The target was a NIPSNAP protein from Bacillales.

Target sequence: MSKVFVEYAIKSTYRESFLIYMQQWQRREGRLELLEGTDQCGLFVEIWNGVTYEEYISLKQDRLHGSVSASHQAAWEDWIEGGLRKLHIWHFSQVTST

Starting nanobody, numbered sequentially along its chain: DVQLVESGGGLVQPGGSLRLSCAASGRISSSYDMGWFRQAPGKEREFIGAIPAEIGAAYYALSEKGRFTISRDNSKNTLYLQMNSLRPEDTAVYYCAAERAPGLYPFSKVDYWGQGTLVTVSS

All structures and binding outcomes were predicted from a model of the interface, and none was measured.

The first mutant carried Phe107→Tyr in the binder's CDR3, where phenylalanine had only grazed target Gln24. Predicted affinity was severely compromised. The mutant could not be placed reliably, so contacts did not explain the cost of the added hydroxyl.

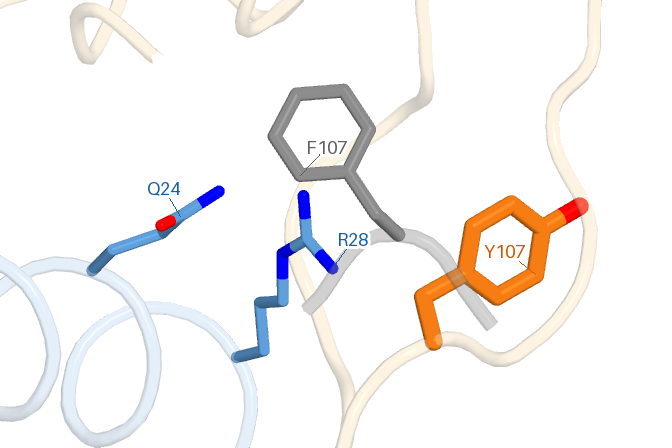
Phe107→Tyr is overlaid on the earlier pose near target Gln24 and Arg28, with the old side chain gray, the new orange and target residues blue. Dashes in these pictures mark polar contacts in a single prediction; some don't hold up in repeat predictions, and the text doesn't count them.

Tyr105→Leu replaced a CDR3 ring that lay against target Trp25, Leu59, Asp62, Arg63, Val68 and His72. Against the working design, still the starting sequence, it likely lost on binding. Leucine retained only Trp25 and Asp62, suggesting that it was too small to span this patch.

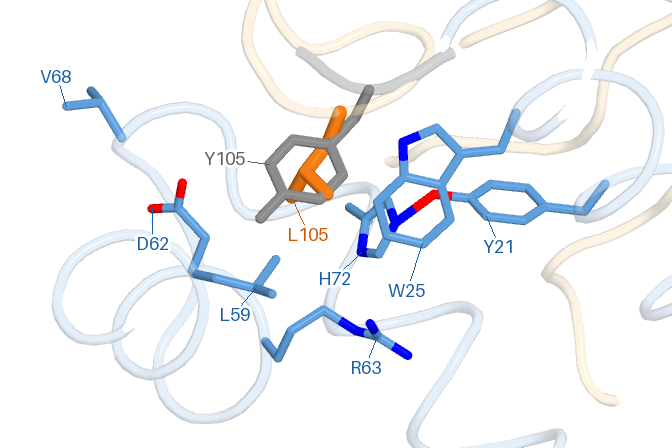
Tyr105→Leu is shown among target Trp25, Leu59, Asp62 and His72.

Pro52→Glu and Phe107→Trp together changed a CDR2 proline resting on target Ile20 and Gln24 and the ring near Gln24. The modelled interaction was far weaker than the working design's. No dependable pose emerged; either charge beside Ile20 or extra bulk at binder position 107 may have been responsible.

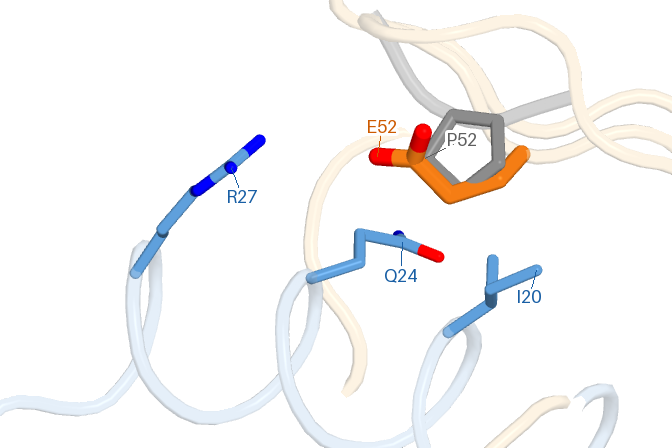
Pro52→Glu is shown beside target Ile20, Gln24 and Arg27.

Pro102→Gly removed a CDR3 ring that sat against target Arg28. This mutant was probably the stronger binder and became the working design. Glycine scarcely reached Arg28, so the gain may have come from relieving proline's constraint on the loop.

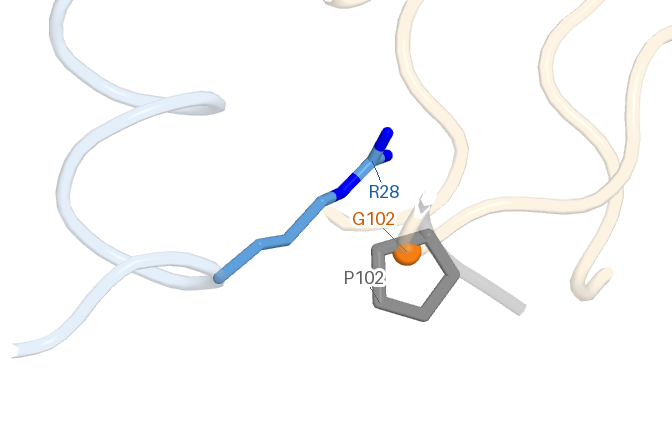
Pro102→Gly is shown next to target Arg28.

Ser108→Phe enlarged a CDR3 residue in faint contact with target Val68 and His72. Predicted affinity was compromised. The ring settled against His72, but its bulk may have been awkward beside the target loop.

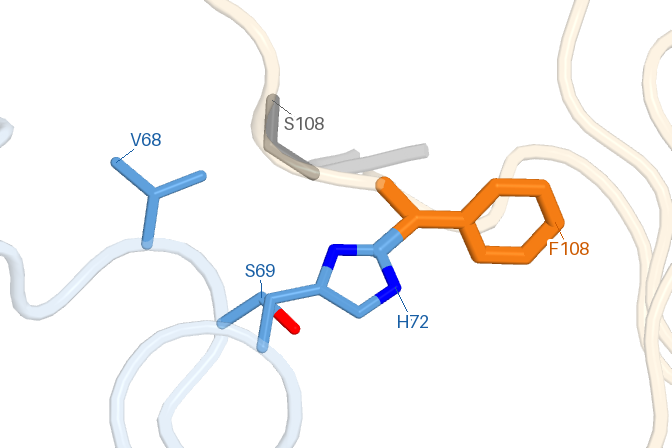
Ser108→Phe is shown with target Val68, Ser69 and His72.

Tyr105→Asn was paired with Pro106→Val. The tyrosine had contacted target Trp25, Leu59 and His72 and hydrogen-bonded to Asp62, while the proline lay on target Tyr21, Gln24 and Trp25. The pair likely lost to the working design on binding. Asparagine only brushed Trp25 and Asp62, and valine kept just Trp25. The lost packing apparently outweighed new contacts from binder Glu54 to target Arg27 and binder Phe107 to target His72.

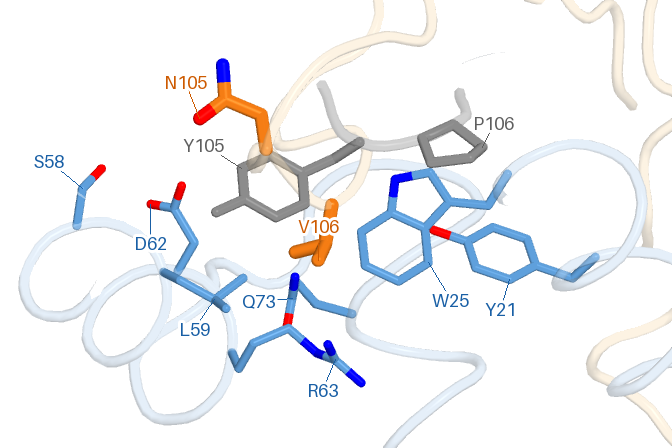
Tyr105→Asn and Pro106→Val are shown near target Tyr21, Trp25 and Asp62.

Ala101→Pro and Tyr105→Gly changed an alanine with no stable target contact and the same tyrosine. The computed interaction was much weaker than the working design's. The binder shifted, with Pro101 meeting target Arg28, Leu104 meeting target Leu59 and the Gly105 backbone bonding to target Tyr21. Contacts with target Ile20, Gln24 and Trp25 were lost elsewhere. Removing the anchoring ring, stiffening the loop or both could have caused this.

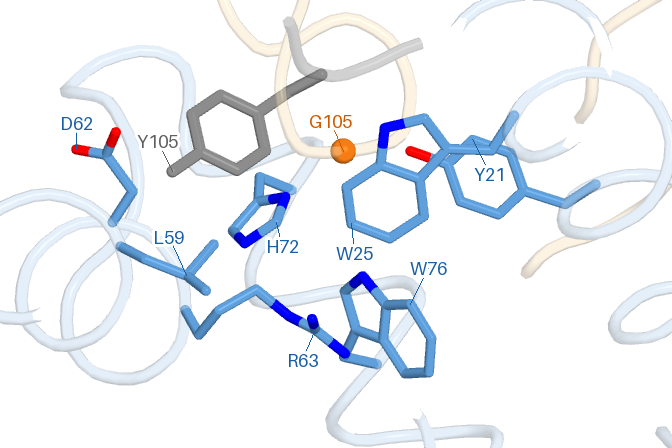
Tyr105→Gly is shown among target Tyr21, Trp25, Asp62 and His72.

Tyr105→Phe removed only the hydroxyl from the residue that hydrogen-bonded to target Asp62. Versus the working design, this was probably the weaker binder. Phenylalanine covered target Trp25, Leu59, Asp62, Arg63, Val68 and His72 but made no hydrogen bond, suggesting that the polar tip mattered as well as the ring.

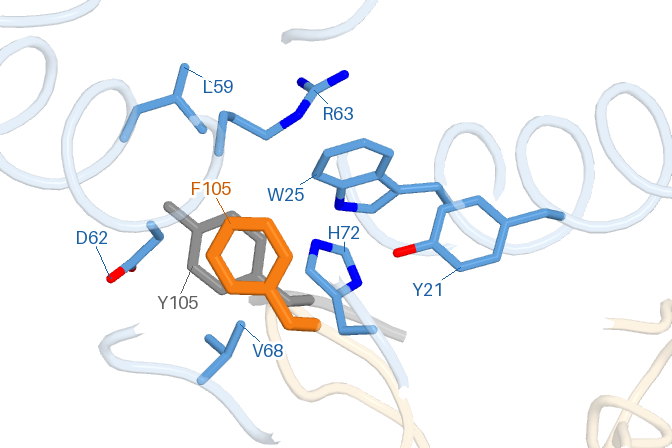
Tyr105→Phe is shown with target Trp25, Asp62, Arg63 and Val68.

Gly102→Arg and Leu104→Tyr replaced the glycine near target Arg28 and a CDR3 leucine whose backbone bonded to target Trp25. Predicted affinity improved, and both changes entered the working design. The contacts did not explain this: arginine found no lasting partner, tyrosine merely skimmed Trp25, and binder Tyr105 lost target Leu59.

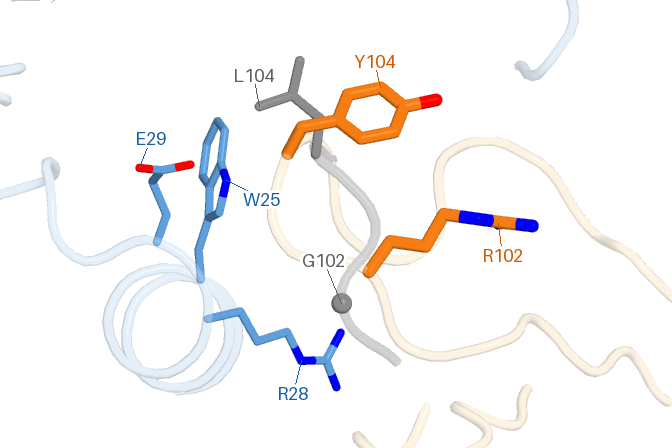
Gly102→Arg and Leu104→Tyr are shown near target Trp25, Arg28 and Glu29.

Tyr104→Phe and Phe107→Met changed rings in marginal contact with the target, the former at Trp25 and the latter at Ser69 and Ser71. Against the working design, the mutant likely lost on binding. Phe104 nestled against target Trp25, Trp48 and Leu59, while Met107 hardly met Ser71. Losing the ring at 107 may have offset the new packing, although neither change was tested alone.

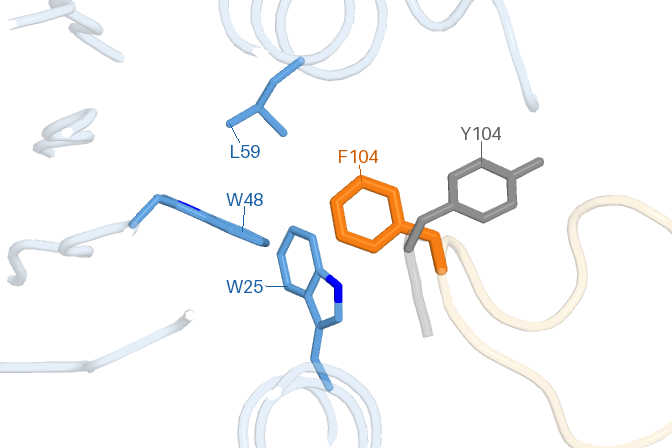
Tyr104→Phe is shown beside target Trp25, Trp48 and Leu59.

Pro106→Trp and Ser108→Asn altered a proline lying on target Tyr21 and a serine just reaching target Ser69. The predicted interaction was far weaker than the working design's. No reliable complex was obtained, possibly because tryptophan could not fit where the compact proline had shaped the loop.

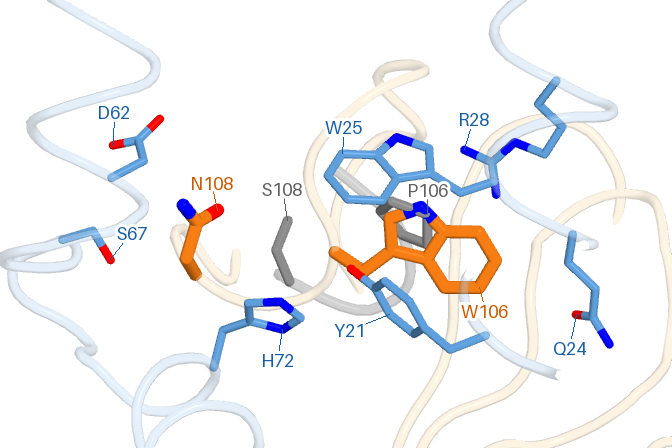
Pro106→Trp and Ser108→Asn are shown with target Tyr21, Trp25 and His72.

Asp33→Thr changed a CDR1 residue that formed a salt bridge with target Arg28. The mutant was probably a weaker binder than the working design. Neutral threonine made only glancing contact with target Gln24 and Arg28. Binder Glu99 gained a salt bridge to Arg28, which apparently did not compensate.

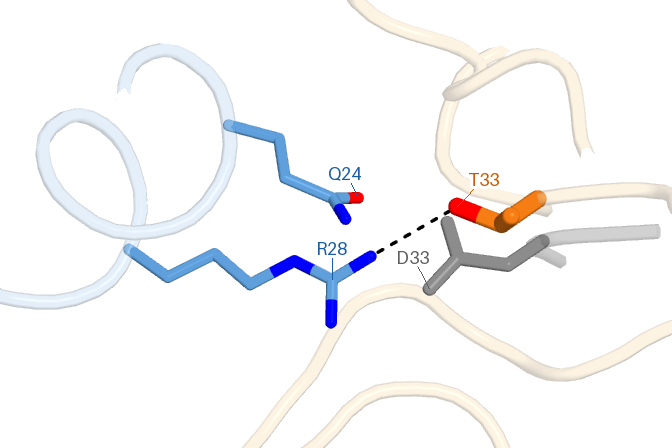
Asp33→Thr is shown next to target Gln24 and Arg28.

Ser108→Leu replaced the serine that lightly touched target Ser69. Predicted affinity was essentially unaltered, and the working design kept serine. Leucine lay against target Val68 and Ser69, but binder Ile55 lost target Arg27, so the effects may have cancelled.

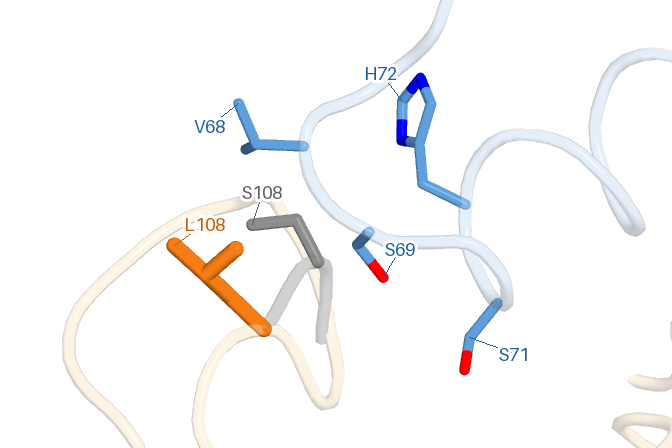
Ser108→Leu is shown near target Val68, Ser69, Ser71 and His72.

Asp33→Ala and Tyr59→Asp changed the partner of target Arg28 and a CDR2 ring spanning target Ser17, Ile20, Tyr21 and Trp79. The pair likely lost heavily to the working design on binding. Its placement was uncertain, but removing a salt bridge and putting charge on a largely hydrophobic patch were both plausible causes.

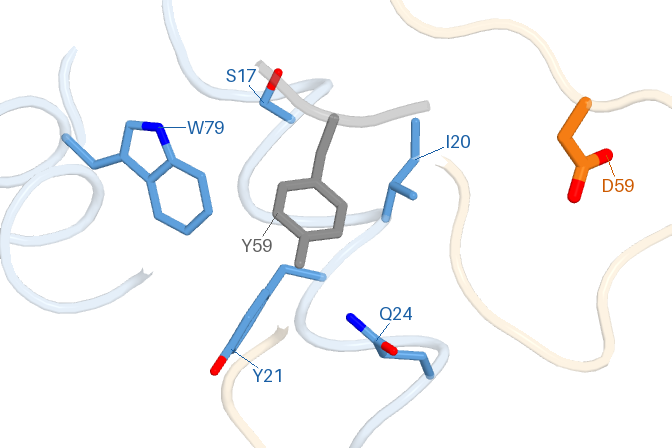
Tyr59→Asp is overlaid on the earlier pose beside target Ser17, Ile20, Tyr21 and Trp79.

Gly103→Ser and Tyr104→Leu changed a glycine without a consistent target contact and the tyrosine skimming target Trp25. The modelled interaction was stronger than the working design's, and both changes were kept. Ser103 made a backbone hydrogen bond with target Arg28. Leu104 regained its backbone bond to target Trp25 and rested against both Trp25 and Trp48. Together, these contacts probably secured the loop.

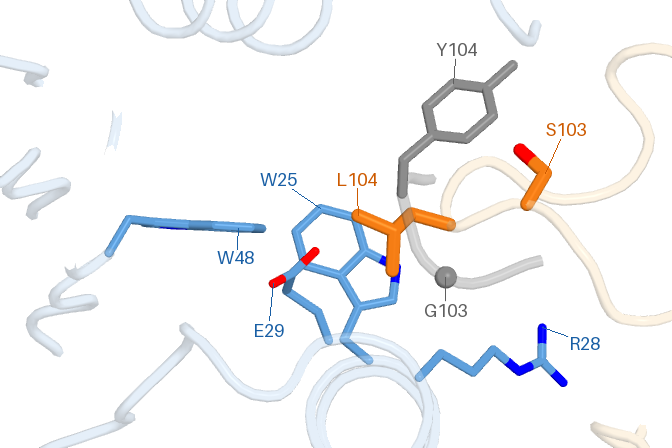
Gly103→Ser and Tyr104→Leu are shown with target Trp25, Arg28 and Trp48.

Pro52→Asn replaced the proline seated on target Ile20 and Gln24. Versus the new working design, this was probably a much weaker binder. Asparagine kept Gln24 but lost Ile20, while binder Phe37 reached target Ser71 and binder Tyr105 bonded to target Asp62. Proline's nonpolar surface or rigidity thus appeared important, consistent with the earlier glutamate mutant.

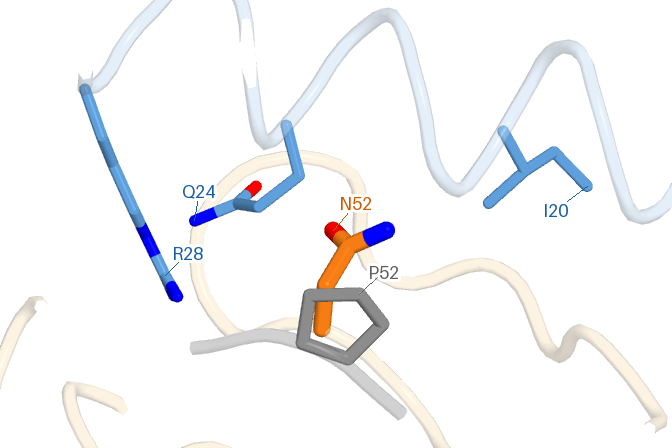
Pro52→Asn is shown beside target Ile20, Gln24 and Arg28.

Ile55→Gln was combined with Tyr105→His. The CDR2 isoleucine had lain along target Gln23, Gln24 and Arg27, and the tyrosine against target Trp25, Asp62, Val68 and His72. Predicted affinity was severely compromised. No trustworthy pose resulted; more polar side chains may have undermined packing at either site.

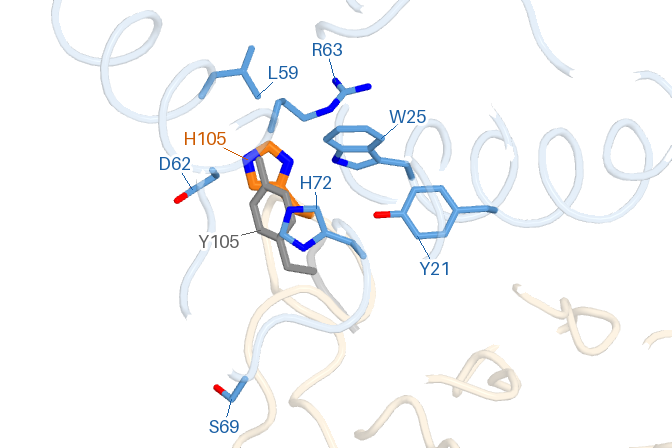
Tyr105→His is shown among target Trp25, Asp62 and His72.

The best design differed from the start by Pro102→Arg and Gly103→Ser, with Leu104 restored, and was predicted to bind far better.

Final sequence: DVQLVESGGGLVQPGGSLRLSCAASGRISSSYDMGWFRQAPGKEREFIGAIPAEIGAAYYALSEKGRFTISRDNSKNTLYLQMNSLRPEDTAVYYCAAERARSLYPFSKVDYWGQGTLVTVSS

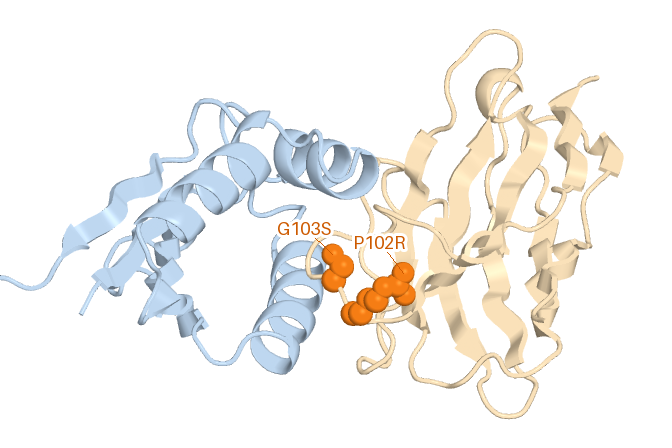
The final complex is shown with the target pale blue, the binder pale orange and side chains that differ from the start as orange spheres.

Overall, the predictions favored a binder that covered the target's helices with aromatic and nonpolar side chains and offered an acidic partner, Asp33, to target Arg28. In CDR2, compact Pro52 and aromatic Tyr59 covered the surface around target Ile20, with aliphatic Ile55 alongside, although positions 55 and 59 were changed only in double mutants. In CDR3, tyrosine at 105 outperformed every replacement at the patch around target Trp25, Asp62 and His72, and Pro106 covered target Tyr21.

The predicted gains all came from binder positions 102 to 104, where the favored combination was a residue other than proline, then serine, then a leucine against target Trp25 and Trp48. The predictions argued against polar replacements for Pro52, neutralizing Asp33 and trimming Tyr105, and every mutant that replaced Phe107 fared worse. Larger side chains at binder position 108 brought no predicted benefit, even when they added packing.